Design review of a nanobody against a Bacteroidota DNA-binding protein

The target was a DNA-binding protein from Bacteroidota: MKQMKDKFFPDSNILLYLIREFQDKKEIAITLLEKSPVISIQVINENINVCHKKFKLPDDTMKTHIEVLFERCHVSQIHKETIEDAISVMVKYKFSYYDSLIIASALETKCKVLYSEDMQHKQNIEIAGKNGIRKLTFINPFL

The starting nanobody, numbered sequentially along its chain, was: EVQLVESGGGVVQPGGSLRLSCVASRIIFSTRAMAWYRQTPGNQRDWLATIFSKGAAFYADSVKGRFTVSRDNAKNTVYLQMNSLRPEDTALYYCRDYNDKYWGQGTLVTVSS

The two are predicted to dock like this:
Amino acid sequence: MKQMKDKFFPDSNILLYLIREFQDKKEIAITLLEKSPVISIQVINENINVCHKKFKLPDDTMKTHIEVLFERCHVSQIHKETIEDAISVMVKYKFSYYDSLIIASALETKCKVLYSEDMQHKQNIEIAGKNGIRKLTFINPFL
Amino acid sequence: EVQLVESGGGVVQPGGSLRLSCVASRIIFSTRAMAWYRQTPGNQRDWLATIFSKGAAFYADSVKGRFTVSRDNAKNTVYLQMNSLRPEDTALYYCRDYNDKYWGQGTLVTVSS
Repeated sequence: MKQMKDKFFPDSNILLYLIREFQDKKEIAITLLEKSPVISIQVINENINVCHKKFKLPDDTMKTHIEVLFERCHVSQIHKETIEDAISVMVKYKFSYYDSLIIASALETKCKVLYSEDMQHKQNIEIAGKNGIRKLTFINPFL
Repeated sequence: EVQLVESGGGVVQPGGSLRLSCVASRIIFSTRAMAWYRQTPGNQRDWLATIFSKGAAFYADSVKGRFTVSRDNAKNTVYLQMNSLRPEDTALYYCRDYNDKYWGQGTLVTVSS
């Protein structure tokens, strides 16, 4: 059995597959959720916004989705330090601010992997932290 | 090892109802996401519904409004209530535990006049 202590962070789009009609991707998202991933309050906010504004889901479906995320994930908060780290990531790597905020949260929670469909598969990210260099690898879980 | 046993299948006329059961053993059932799938010959298993440990549930569009998934954590059982059944619902129905990726043996539902 593989070691299950390594932390990982699925991005907002990975989690939205829980409520979409892509069976293979939905199954992978559920499998990730069963392994107690780390996400941030920003991921929660982005999922709410997409469910409400873009997908126009019924309120009960949206509430159910968010309930599942809080139940199955460790949801980290965003602090001033998180925002400062996000700015550093954005400047160093040229990601959008909100992508940089997700990356900063994954780094601060000591995740080894960020699961994302849209970021460069197997790209490595580093920033300096209070306790040394923090590293993160982007993985597309659908490949 | 996880064991999943489906039951409740049978023959029913169009418009009828059936309630399927899936009893799980050797897991901490109260913490598990459980799902129902179905399969027709020569095809992949199609996802129908998932129910999370506290009862939150999602459904495929093809069954939304007709099927209801529920669970009884005291009995280690997940249920699928199937209403307004159609001939295209004829299939072998499976339950699944996502954490260990085990499948049950299936229970056959036949919808015919």

All structures here were computed, and each effect on binding is a model's judgment of the interface rather than a measurement.

Step 1 made N99→G in the binder's CDR3, and contact with the target was predicted to strengthen. N99 had only grazed target E34, and glycine made no lasting contact. The gains lay elsewhere: the backbone of binder A33 formed a hydrogen bond to target E34, and binder Y98 settled against target E27. Removing the side chain may have given the loop room or flexibility to seat these residues. G99 was carried forward.

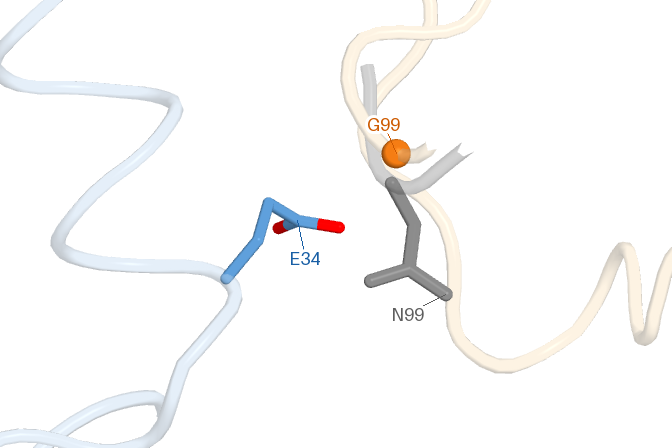
N99→G beside target E34, with the old side chain in gray, the new residue in orange and the target in blue. Only one of the repeated predictions is pictured each time, with dashes for its possible hydrogen bonds; the text follows the consensus of the predictions, so the two can differ.

Step 2 combined F52→I and F58→I in CDR2, a pair computed to be strongly unfavorable. Binder F52 had rested against target I30, L33, V68 and R72, and binder F58 against target I19, T64, H65 and V68. The variant could not be placed reliably on the target. Isoleucine is hydrophobic but lacks the reach and flat face of a ring, so hydrophobicity alone seemed insufficient at one or both positions. Neither mutation was kept.

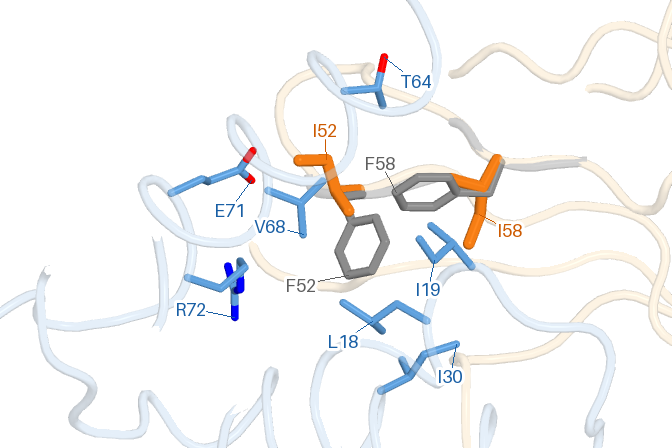
F52→I and F58→I laid onto the earlier pose, among target L18, I19, I30, T64, V68, E71 and R72.

For A33→T in CDR1, step 3, predicted binding was higher. Threonine kept the backbone hydrogen bond to target E34 and added one through its hydroxyl, a good partner for a carboxylate and a plausible source of the gain. Binder S53 also picked up a hydrogen bond to target R72, while binder F52 lost touch with target I30. The best design so far now carried T33 and G99.

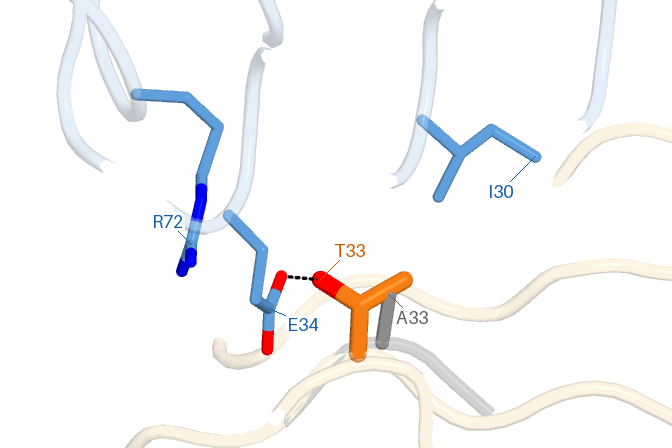
A33→T with target I30, E34 and R72.

For the step 4 variant, F52→S in CDR2 with Y98→D in CDR3, modelled affinity declined sharply. Binder F52 had lain against target V68 and R72, and binder Y98 against target E27 and I30. With both rings gone, no dependable binding arrangement emerged. Serine offers little nonpolar surface, and aspartate would bring a negative charge near target E27. Either could have been responsible, and both were dropped.

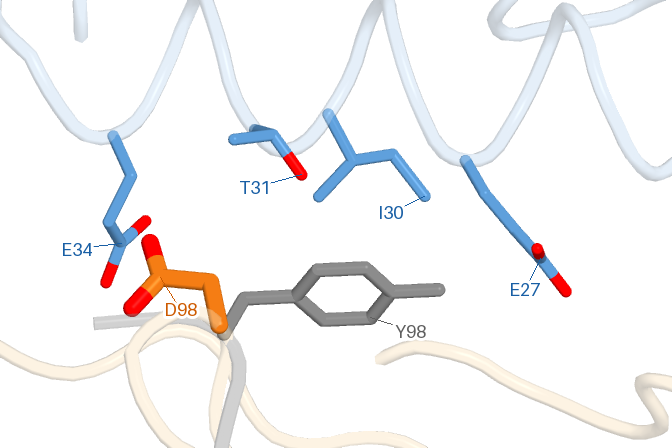
Y98→D laid onto the earlier pose, with target E27, I30, T31 and E34.

Per the model, R96→N in CDR3, step 5, probably impaired recognition of the target severely. Binder R96 had formed a salt bridge with target E27, and after this single mutation the binder's position became uncertain. Asparagine is shorter and neutral, which suggested that the interface depended on arginine's charge, its reach or both. R96 stayed.

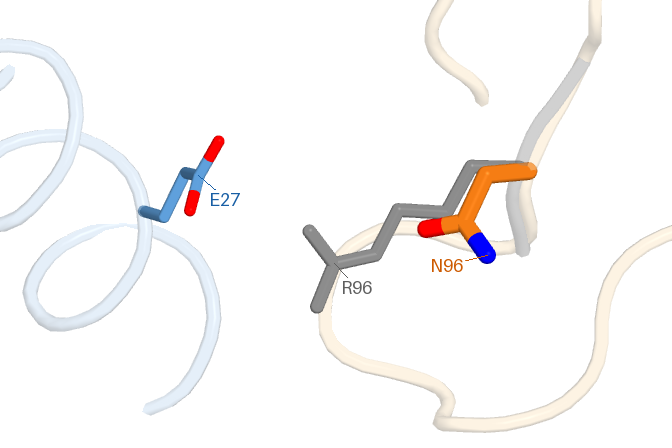
R96→N laid onto the earlier pose, beside target E27.

Step 6 introduced T33→Y in CDR1 and F52→L in CDR2, and the result was a large decline in predicted binding. Binder T33 had hydrogen-bonded to target E34, and binder F52 had covered target V68 and R72. No trustworthy complex was obtained for the variant. Tyrosine may have been too bulky, or leucine a poor substitute for the ring, but the step could not separate the two. Both were discarded.

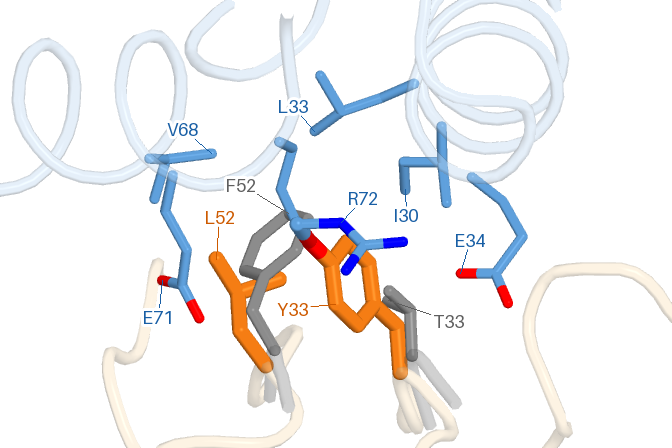
T33→Y and F52→L with target I30, L33, E34, V68, E71 and R72.

When F58→P was applied in CDR2 at step 7, contact with the target was expected to weaken greatly. The phenylalanine had spanned target I19, T64, H65 and V68, and the proline variant found no convincing fit. Proline both removes the ring and constrains the backbone, so lost packing and local distortion were both plausible causes. F58 was retained.

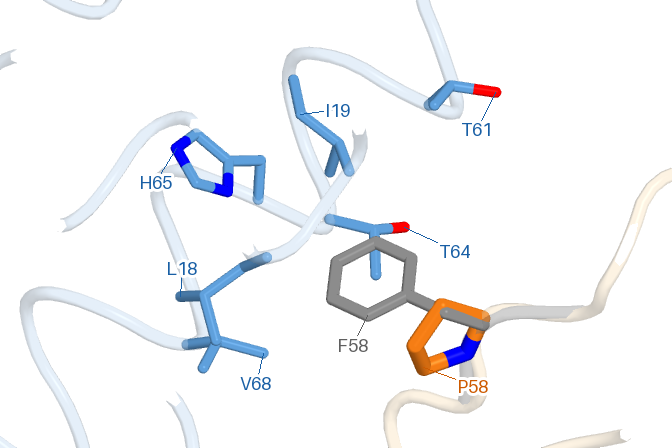
F58→P laid onto the earlier pose, among target L18, I19, T61, T64, H65 and V68.

Step 8, T33→N, was computed to be strongly unfavorable for binding. Threonine had held target E34 through both backbone and side chain, whereas the asparagine variant could not be positioned with confidence. Asparagine can also donate hydrogen bonds, so polarity was apparently not enough, and threonine's compact shape probably mattered too. The best design so far kept T33.

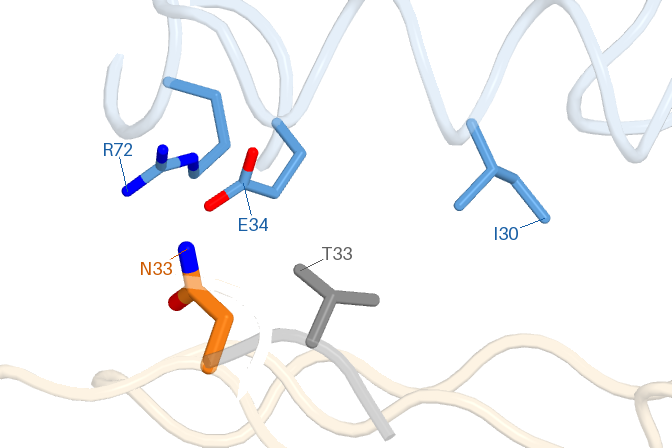
T33→N with target I30, E34 and R72.

For K54→Y in CDR2, step 9, predicted binding was far lower. Binder K54 had lain along target E71 and made a backbone hydrogen bond to it, and the variant gave no reliable complex to compare. A flexible, positive side chain may suit this acidic neighbor better than a rigid ring, although no salt bridge had been seen there. The mutation was dropped.

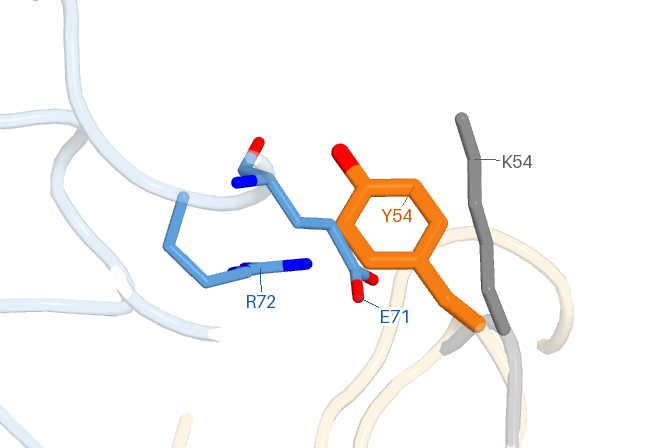
K54→Y laid onto the earlier pose, with target E71 and R72.

For the T33→P variant of step 10, modelled affinity fell steeply. Proline sat against target I30, but the hydrogen bonds to target E34 were gone. Binder S53 also lost its hydrogen bond to target R72, while binder Y37 gained contact with target Q23. Proline has neither a backbone NH nor a hydroxyl to offer a carboxylate, and packing seemed unable to make up for that. It was not kept.

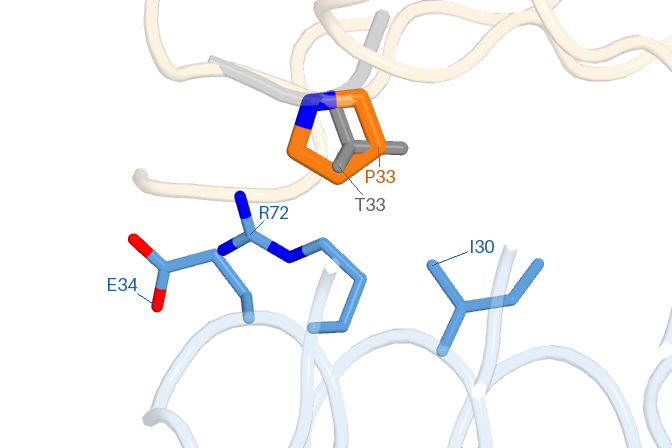
T33→P with target I30, E34 and R72.

According to the model, T33→W at step 11 probably did great harm to recognition of the target. In place of threonine's hydrogen bonds to target E34 there was no well-defined interface. Tryptophan was likely too large for a position where the binder's backbone came so close to the target, a reading consistent with alanine and threonine both having fitted there. T33 again remained.

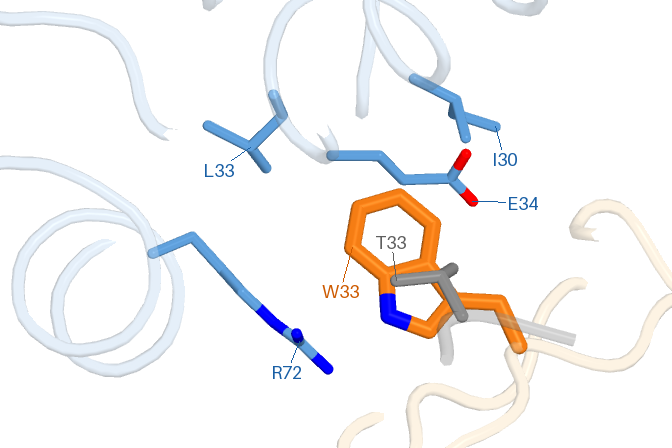
T33→W with target I30, L33, E34 and R72.

Introducing F58→T and Y98→P at step 12 brought a large decline in predicted binding. Binder T58 only brushed target L18 and T64, giving up the ring's broad contact, whereas binder P98 still met target E27 and I30. Binder R96 gained packing against target E27, but binder T50 lost contact with target I30, F52 with target R72, and S53 its hydrogen bond to target E71. This loosening across CDR2 pointed toward position 58, though an effect of proline on CDR3 could not be excluded. The pair was set aside.

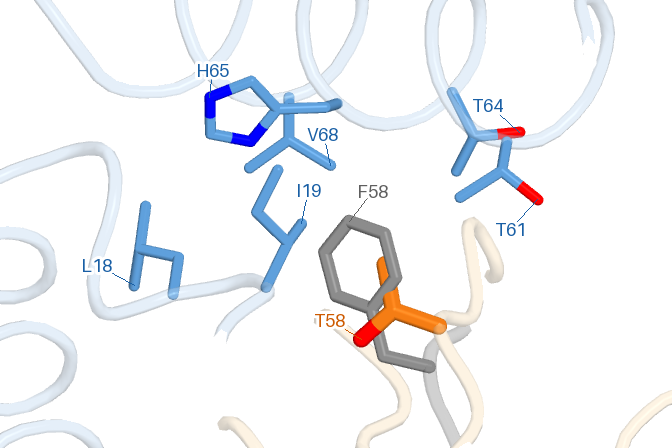
F58→T among target L18, I19, T61, T64, H65 and V68.

When S53→D in CDR2 and G99→R in CDR3 were applied at step 13, contact with the target was predicted to weaken greatly. Binder D53 traded serine's hydrogen bonds to target E71 and R72 for a salt bridge with R72. Binder R99 formed a salt bridge with target E34, which glycine had scarcely reached, but also came near the like charge of target R72. Backbone hydrogen bonds from binder T31 to target R72 and from binder K54 to target E71 disappeared. These costs may have outweighed the salt bridges, a new contact between binder F52 and target L33, and the separation of binder D97 from the similarly charged target E34. Neither mutation went forward.

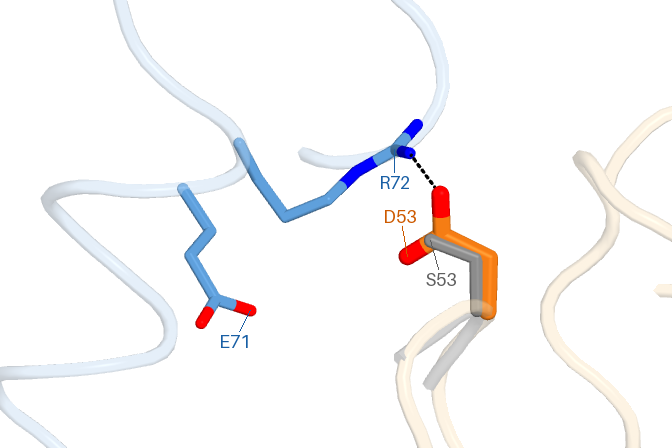
S53→D with target E71 and R72.

Step 14, G99→S, was computed to be unfavorable. Serine turned glycine's marginal contact with target E34 into a hydrogen bond, and binder D97 no longer sat close to that glutamate. Both changes looked helpful, so the contacts did not explain the result. Since glycine had also outperformed asparagine, the loop may simply have needed its backbone freedom. G99 stayed.

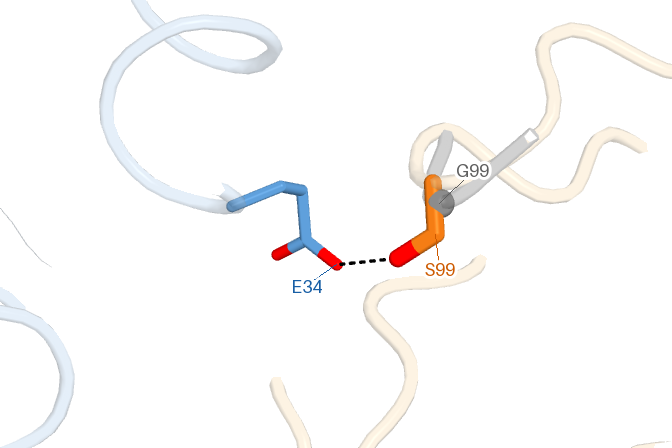
G99→S beside target E34.

For S53→G in CDR2 with Y98→F in CDR3, step 15, predicted binding was higher. Binder G53 made a backbone hydrogen bond to target E71 in place of serine's bonds to target E71 and R72. Binder F98 lay against target E27 and I30 just as tyrosine had, suggesting that the ring supplied that contact without needing the hydroxyl. The contacts showed no obvious source for the gain, and neither mutation could be credited alone. Both joined the best design so far.

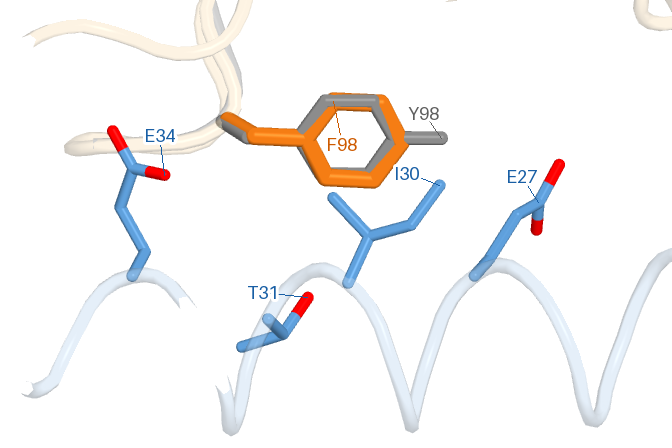
Y98→F with target E27, I30, T31 and E34.

For the step 16 variant, G53→D with R96→N, modelled affinity declined sharply. Binder D53 replaced the backbone hydrogen bond to target E71 with a salt bridge to target R72, while binder N96 lost the bridge to target E27 and found no stable partner. The binder shifted, bringing its W47 against target E27 and I30 and its T33 against target E34. In the process, T33 lost its backbone bond to target E34 and its contact with target I30, and binder T31 lost its backbone bond to target R72. R96→N had been very damaging alone and could account for the decline, leaving aspartate's share unclear. Both were dropped.

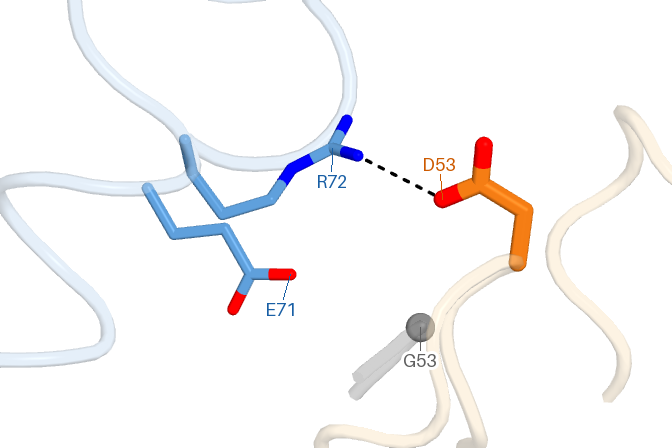
G53→D with target E71 and R72.

The best design overall came from step 15. It carried A33→T, S53→G, Y98→F and N99→G, had a confidently modelled interface, and was predicted to bind far better than the starting nanobody.

Its sequence was: EVQLVESGGGVVQPGGSLRLSCVASRIIFSTRTMAWYRQTPGNQRDWLATIFGKGAAFYADSVKGRFTVSRDNAKNTVYLQMNSLRPEDTALYYCRDFGDKYWGQGTLVTVSS

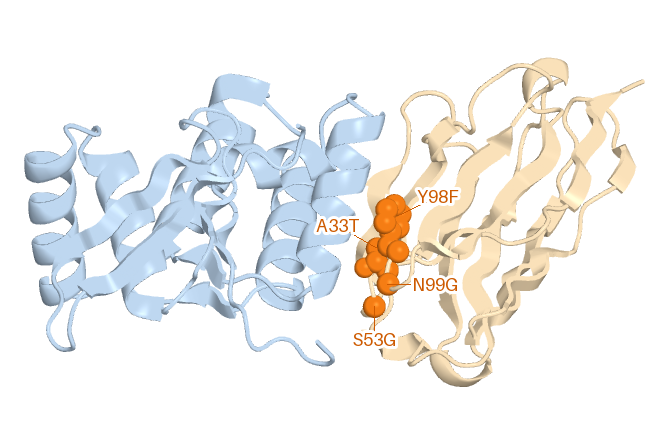
The whole final complex, with the target in pale blue, the binder in pale orange and the side chains that differ from the start as orange spheres.

Against this largely helical site, the predictions favored aromatic packing combined with a few well-placed polar contacts. The packing came from binder F58 over target I19, T64, H65 and V68, binder F52 over target V68 and R72, and phenylalanine or tyrosine at binder position 98 over target E27 and I30. Every variant that removed one of these rings fared far worse, although only position 58 was changed alone. The clearest polar preferences were arginine at binder position 96, paired with target E27, and threonine at 33, whose backbone and hydroxyl both engaged target E34. Lysine was preferred to tyrosine at 54, beside target E71. Glycine was favored at 99, and at 53 in company with F98. Binder framework residues Y37, R45 and W47 met the patch formed by target Q23, K26 and E27, but were never varied.

The predictions argued against bulky rings, asparagine or proline at binder position 33, against proline at 58, and against exchanging R96 for a short, neutral side chain. They also gave no reward for simply adding polar contacts: both variants with a new salt bridge from D53 fared far worse, each alongside another mutation, and the hydrogen-bonding S99 fell behind glycine.